# Nanobody replacements against a RelE/ParE family toxin

The target is a type II toxin-antitoxin system RelE/ParE family toxin from Desulfovibrionales.

Target sequence: MAGDDAAWAVGFTRRAEEDLRGIFAFLSENDGPDIAEAILEKFVRARDSLKELPDRGRIPPELQRVNILSYREIQVAPYRVIYQVNKAAREVYIHVVADGRRNFTELLRERLLMPPVSG

Starting nanobody, numbered sequentially: QVQLQESGGGLEQAGDSLRLSCAASGLEAFPLAMGWFRQAPGKEREFVAYISWSGSKTYYTNSVKGRFTISRDNAKNTVYLQMNSLKPEDTAVYYCARGRRVRASSSEEEYDYWGQGTQVTVSS

The predicted pose of the binder on its target:
Amino acid sequence: MAGDDAAWAVGFTRRAEEDLRGIFAFLSENDGPDIAEAILEKFVRARDSLKELPDRGRIPPELQRVNILSYREIQVAPYRVIYQVNKAAREVYIHVVADGRRNFTELLRERLLMPPVSG
Amino acid sequence: QVQLQESGGGLEQAGDSLRLSCAASGLEAFPLAMGWFRQAPGKEREFVAYISWSGSKTYYTNSVKGRFTISRDNAKNTVYLQMNSLKPEDTAVYYCARGRRVRASSSEEEYDYWGQGTQVTVSS
Repeated sequence: MAGDDAAWAVGFTRRAEEDLRGIFAFLSENDGPDIAEAILEKFVRARDSLKELPDRGRIPPELQRVNILSYREIQVAPYRVIYQVNKAAREVYIHVVADGRRNFTELLRERLLMPPVSG
Repeated sequence: QVQLQESGGGLEQAGDSLRLSCAASGLEAFPLAMGWFRQAPGKEREFVAYISWSGSKTYYTNSVKGRFTISRDNAKNTVYLQMNSLKPEDTAVYYCARGRRVRASSSEEEYDYWGQGTQVTVSS
């Protein structure tokens, strides 16, 4: 019984996987594939840390200002990793991975708060 | 968790080709490095090939270099092993495995999930 309470499953959403592919492509072009893979490895370790401590991240300030408290973030500098904890399912969903120097107010509104575009 | 499902095994003649597939599923099925191993009758399981998550790094055991090609399609969470110029010595159960990290090595300890295996039989 002890230890089963730490068995969280952590996954990347499809959009977050696209984020990682984009980051990898950028770093590969500018720094080479070995460096890009080393950075991607840090994202995998950050994901693994959420299996142990799903609540370790802070609430993103951009969301806290508008009283949206359901998301958390951790950092893999210079990138921010935005995730959501589903305690009932014991699951963590990583929704956004992006360079922290971007305008996160606009980015998070688009990615987390806007409904899907419909035709 | 992660489930791995191999397919594409079968009976072939020496000199022929065969393509194996390995599809990964499950919440944690973000594809990391992937590897192929094989176990011939009466032998220990041996490393065949691995591919990094990006596909930029591949490595092959010497006996398959130039004949086998590992590749992956990350949108489908699938890794492939193209096996050309098959030899009777390639007869084995082939297992795919998911690495713990973006890169892996030829060591079985670097792999945390394994498929059930698919039989490849190559006759003279």

All structures and binding outcomes here are computed rather than measured.

## Round 1: S54G, K57S, E109S

In the binder's CDR2, S54 rests against target F24 and hydrogen-bonds to target E37, while K57 forms a salt bridge with target D34. Binder E109, in CDR3, has no lasting contact. Under these replacements, predicted affinity hardly moves. G54 only grazes its partners and the salt bridge disappears, suggesting that these interactions are dispensable here. The starting design stays.

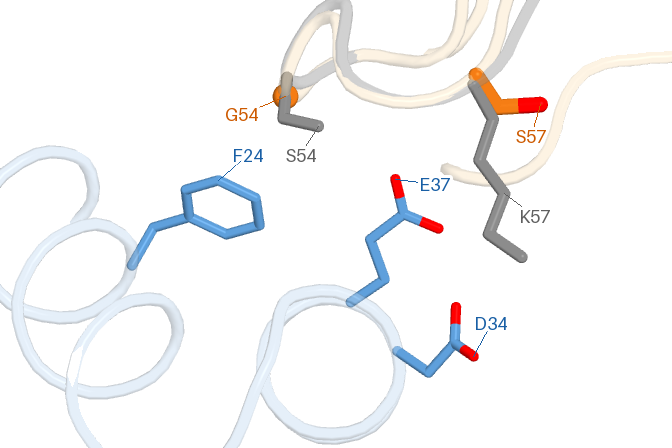
S54G and K57S near target F24, D34 and E37, with old side chains gray, new ones orange and target residues blue. Throughout, dashed lines are the polar contacts of just the one model drawn; the description keeps to bonds found in a majority of the models.

## Round 2: P31L, K57S, R101G

Binder P31, in CDR1, makes no regular contact, and K57 pairs with target D34. In CDR3, R101 forms salt bridges with target E41 and D48 but lies near target R45. The variant is predicted to be the stronger binder and becomes the best design so far. L31 finds no steady partner, S57 brushes target E37, and G101 grazes target E41. Relief of repulsion from R45 may outweigh the lost bridges, though no replacement is isolated.

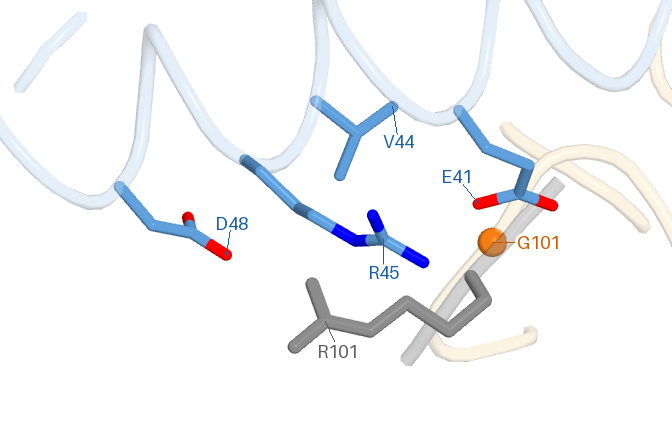
R101G beside target E41, V44, R45 and D48.

## Round 3: L27R

Binder L27, in CDR1, lies against target strand residues A9, G11, E91 and Y93. Swapping in arginine is expected to weaken binding, so leucine stays. R27 gains a salt bridge to E91 and a hydrogen bond to Y93, but neighboring binder E28 loses its hold on target A9 and the V10 backbone. Nonpolar packing probably seats this loop better.

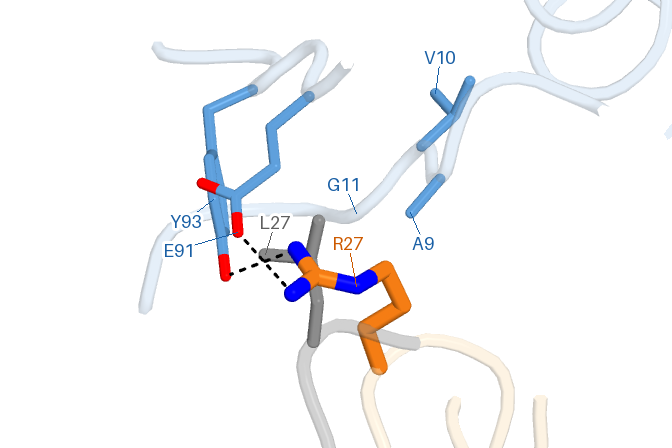
L27R among target A9, V10, G11, E91 and Y93.

## Round 4: L27M, S54G, E110G

Binder L27 covers the target's strands, S54 touches target F24, and E110 in CDR3 has no stable partner. The prediction is a worse binder, and the variant is dropped. M27 adds target V10 to leucine's contacts, G54 skims target F24 and E37, and G110 remains unengaged. These contacts do not explain the decline.

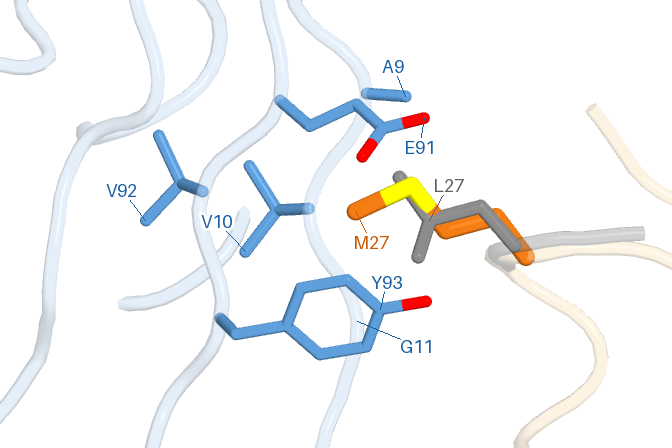
L27M with target A9, V10, G11, E91, V92 and Y93.

## Round 5: L27M, S54G, S105G

The same replacements at the strands and target F24 now accompany one at binder S105, a CDR3 residue without lasting contacts. Computed affinity roughly matches the best design so far, which is retained. M27 again reaches target V10, the binder's G54 and G55 backbones hydrogen-bond to target E37, and binder S56 bonds to target D34. Comparison with round 4 hints that E110G costs something, or that S105G compensates.

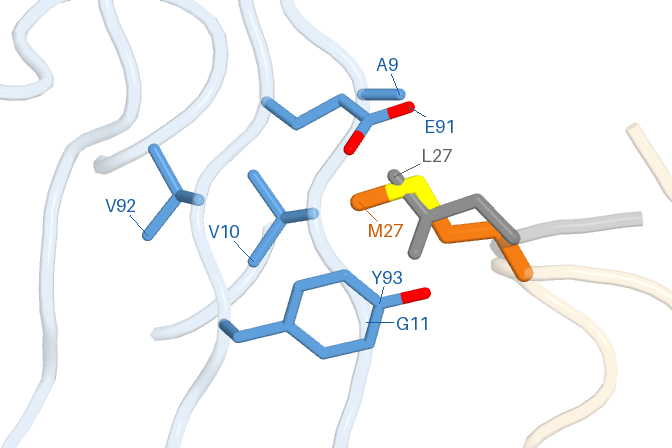
L27M against the target strands at A9, V10, G11 and E91 to Y93.

## Round 6: R98Y, V102M, R103I

In the binder's CDR3, R98 sits near the similarly charged target R47. V102 nestles against target E37, L40 and E41, and R103 forms a salt bridge with E37. Under these replacements, predicted affinity falls sharply, and they are discarded. The variant cannot be placed reliably, so crowding at 102 and lost charge pairing at 103 are only possible causes.

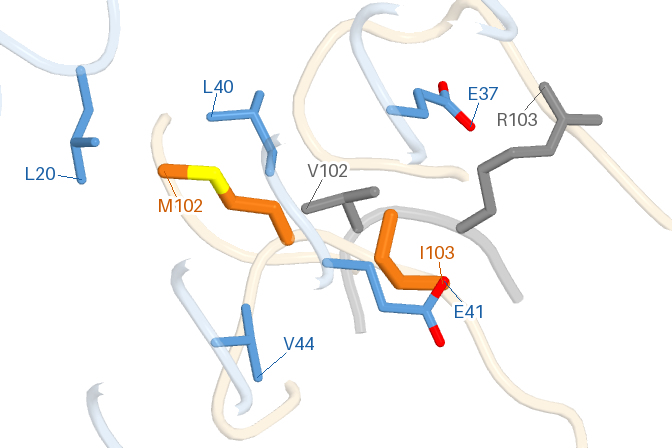
V102M and R103I near target L20, E37, L40, E41 and V44.

## Round 7: R98L

This replacement removes only the binder's positive charge near target R47. The variant is modelled as the stronger binder and is carried forward. L98 makes no steady contact itself, but the backbone of binder E28 gains a hydrogen bond to R47. Removing repulsion probably lets R47 settle against CDR1.

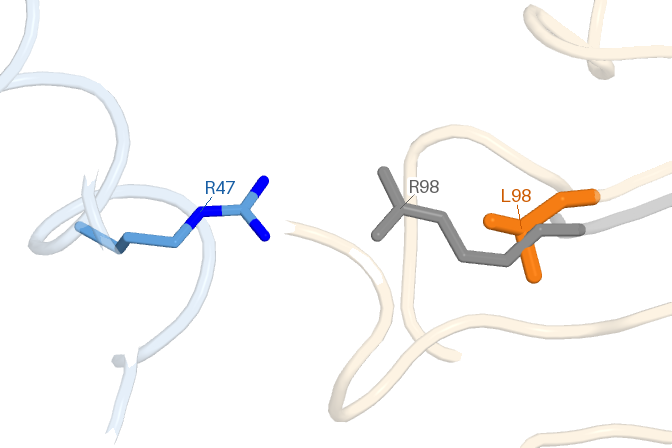
R98L near target R47.

## Round 8: L27F, F30W, S54N

Binder L27 covers the strands, F30 in CDR1 fits against target F12, E17 and L20, and S54 contacts target F24 and E37. Swapping in these larger residues is expected to leave a much weaker binder, and none is kept. No dependable binding arrangement emerges. The added bulk may not fit, but no single position can be blamed.

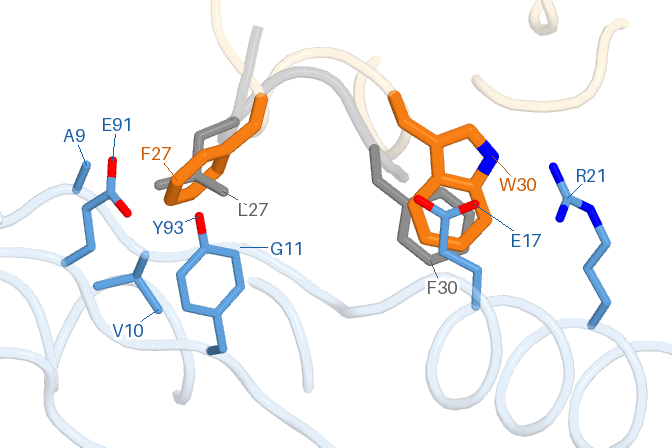
L27F and F30W with target A9, V10, G11, E17, R21, E91 and Y93.

## Round 9: F30T, L31D, L32I

Binder F30 rests on target F12, E17 and L20. Beside it, L31 now touches target F12 and V44, and L32 also meets V44. The prediction is a far worse binder, which is set aside. Its position on the target is uncertain, but losing an aromatic ring and adding a charge plausibly spoils this largely hydrophobic contact.

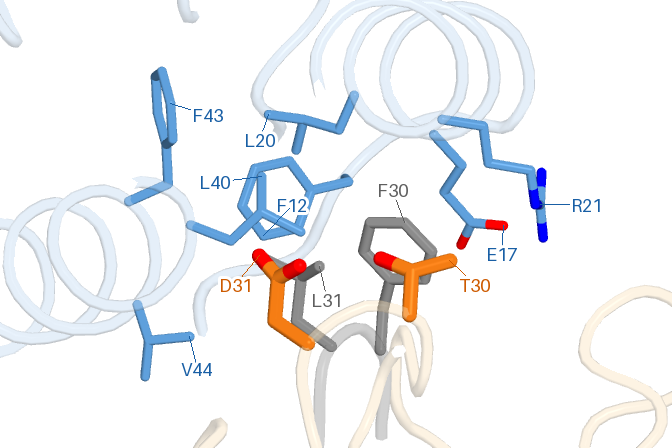
F30T and L31D, laid onto the earlier design's pose, near target F12, L20 and V44.

## Round 10: E28M

Binder E28 touches target A9, hydrogen-bonds to the target's V10 backbone and R47, and forms a salt bridge with target K51. With methionine, computed affinity drops steeply, so glutamate stays. Although no trustworthy complex is obtained, this single replacement suggests that the carboxylate anchors CDR1, since methionine cannot reproduce its polar interactions.

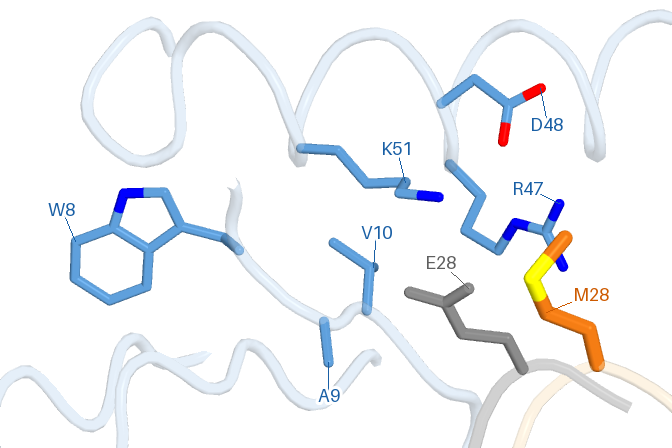
E28M, laid onto the earlier design's pose, near target A9, V10, R47 and K51.

## Round 11: L27M, S54G, S105G

The replacements of round 5 return in a binder carrying L98. Here L27 already reaches target V10, S54 touches target F24 and bonds to E37, and S105 remains unengaged. Predicted affinity rises, and the variant becomes the best design so far. M27 keeps leucine's partners, and G105 has none. The binder's G54, G55 and S56 backbones all hydrogen-bond to target E37, and S56 also bonds to target D34. Glycine may help the loop cradle E37, although the benefit belongs to the set and appears to depend on its background.

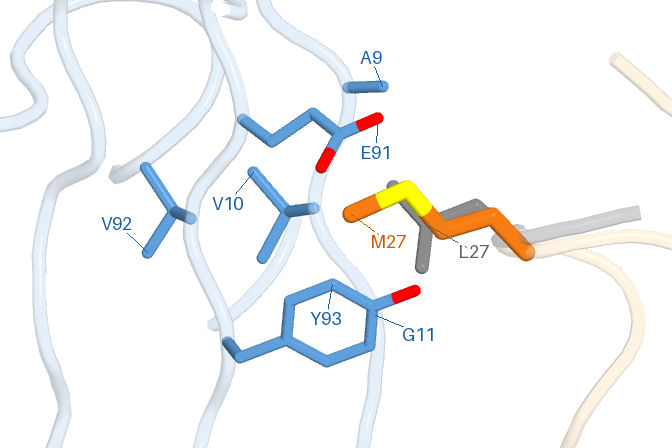
L27M beside target A9, V10, G11, E91, V92 and Y93.

## Round 12: M27R, F30L, S57D

Binder M27 lies across the strands, F30 meets target F12, E17 and L20, and S57 brushes target E37. The variant is predicted to bind far more weakly and is not retained. R27 pairs with target E91 but leaves target A9, L30 falls short of L20, and D57 finds no partner. Binder L31 picks up L20 while L32 loses target V44. Poorer CDR1 packing and an extra negative charge near an acidic surface may both contribute.

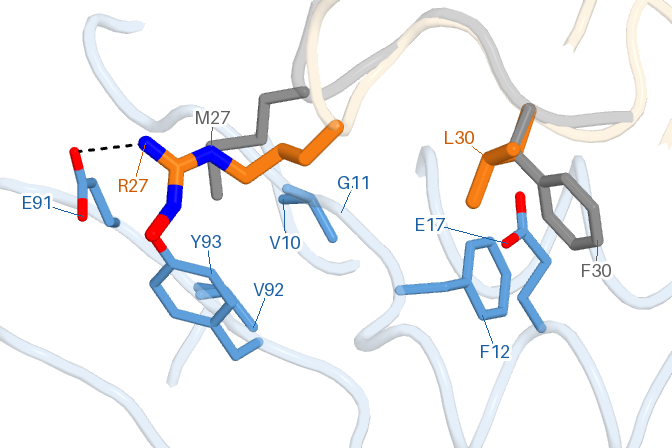
M27R and F30L with target V10, G11, F12, E17 and E91 to Y93.

## Round 13: F30M, L31I, V102A

Binder F30 contacts target F12, E17 and L20, L31 touches target V44, and V102 sits against target E37, L40 and E41. Swapping in these residues is expected to weaken binding greatly, so they are dropped. M30 misses L20, I31 shifts onto phenylalanine's partners, and A102 retains only L40 packing and its backbone bond to E41. Binder G54 and G55 also release E37. The smaller side chains probably leave the surface underfilled.

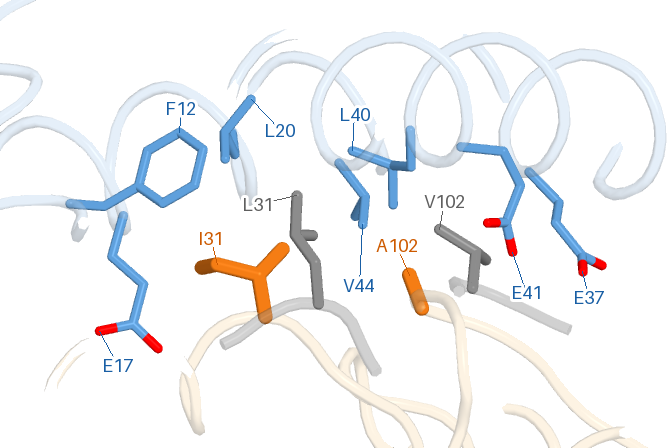
L31I and V102A among target F12, E17, L20, E37, L40, E41 and V44.

## Round 14: F30L, G54L, S56N

Binder F30 occupies the patch around target F12, and G54 bonds to target E37. Binder S56 touches target P33 and bonds to D34 and E37. The prediction is a much worse binder, and the variant is discarded. Its placement is unreliable, but losing the ring while enlarging CDR2 residues could disturb both sites.

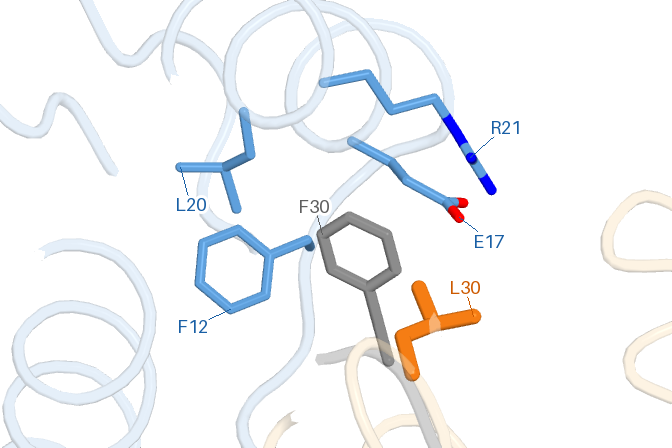
F30L near target F12, E17, L20 and R21.

## Round 15: R100T, G101L, R103K

In CDR3, the backbone of binder R100 bonds to target R45, G101 skims target E41, V44 and R45, and R103 bridges target D34 and E37. Computed affinity decreases, leaving the best design so far unchanged. L101 gains packing against E41 and R45, but T100 loses the backbone bond and K103 keeps a salt bridge only to D34. The polar losses may outweigh the added packing.

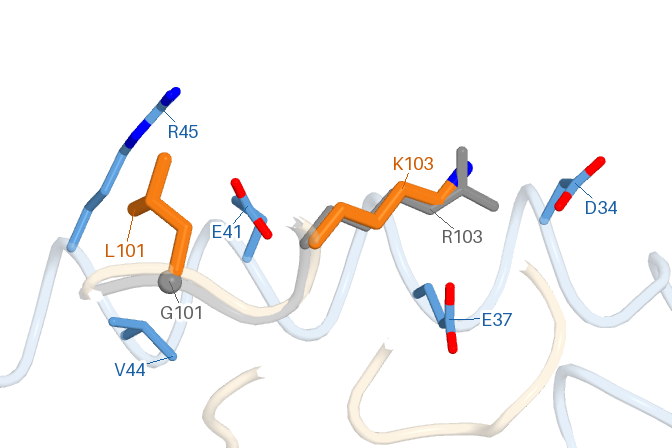
R103K and G101L with target D34, E37, E41, V44 and R45.

## Round 16: S52R, G54F, G101P

Binder S52 and G54 hydrogen-bond to target E37, while G101 lightly touches the same helix. Under these replacements, predicted affinity falls a long way, and none is kept. F54 meets target F24 and L40, and P101 meets target V44. However, R52 only grazes E37, binder positions 54 and 55 lose their bonds to it, and binder L32 leaves V44. Bulk probably disrupts the close fit of CDR2.

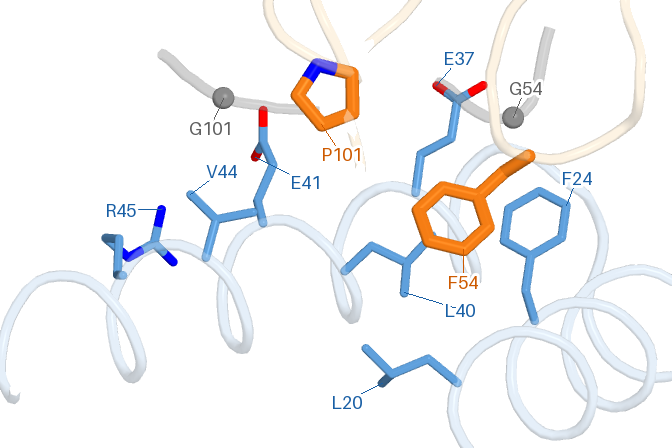
G54F and G101P among target L20, F24, E37, L40, E41, V44 and R45.

## The final design

The overall best comes from round 11 and carries L27M, P31L, S54G, K57S, R98L, R101G and S105G. It is predicted to bind far better than the starting design, with a confidently modelled interface.

Final sequence: QVQLQESGGGLEQAGDSLRLSCAASGMEAFLLAMGWFRQAPGKEREFVAYISWGGSSTYYTNSVKGRFTISRDNAKNTVYLQMNSLKPEDTAVYYCALGRGVRAGSSEEEYDYWGQGTQVTVSS

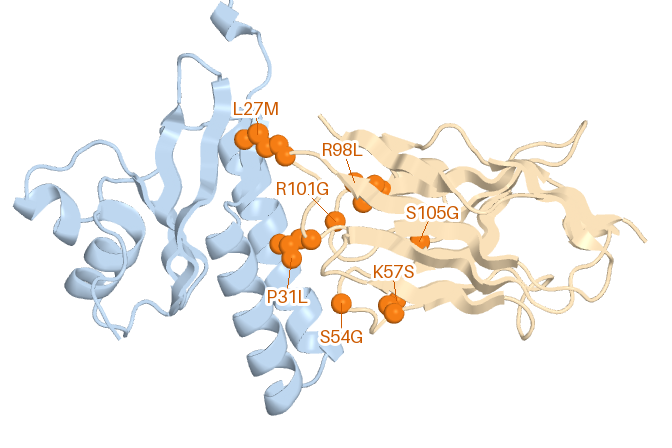
The final complex, with the target pale blue, the binder pale orange and side chains that differ from the start as orange spheres.

## What this target wants

In the binder's CDR1, the predictions favor leucine or methionine at 27 against the target's strands, and glutamate at 28 for target V10 and K51. They favor phenylalanine at 30 against target F12, E17 and L20, with leucines at 31 and 32 beside target V44. Every variant lacking F30 is predicted to bind much more weakly, though each carries other replacements.

In CDR2, they favor small residues at 52 and 54 to 56, offering hydroxyl and backbone hydrogen bonds to target E37 and D34. Binder W53 covers target R21, F24 and L40 but is never varied.

In CDR3, the favored design places valine at 102 against target L40 and E41, and arginine at 103 between target D34 and E37.

The predictions disfavor arginine at binder 27, loss of the carboxylate at 28 and, less certainly, bulk in the CDR2 turn. They also disfavor positive charge at binder 98 near target R47, and possibly at 101 near target R45.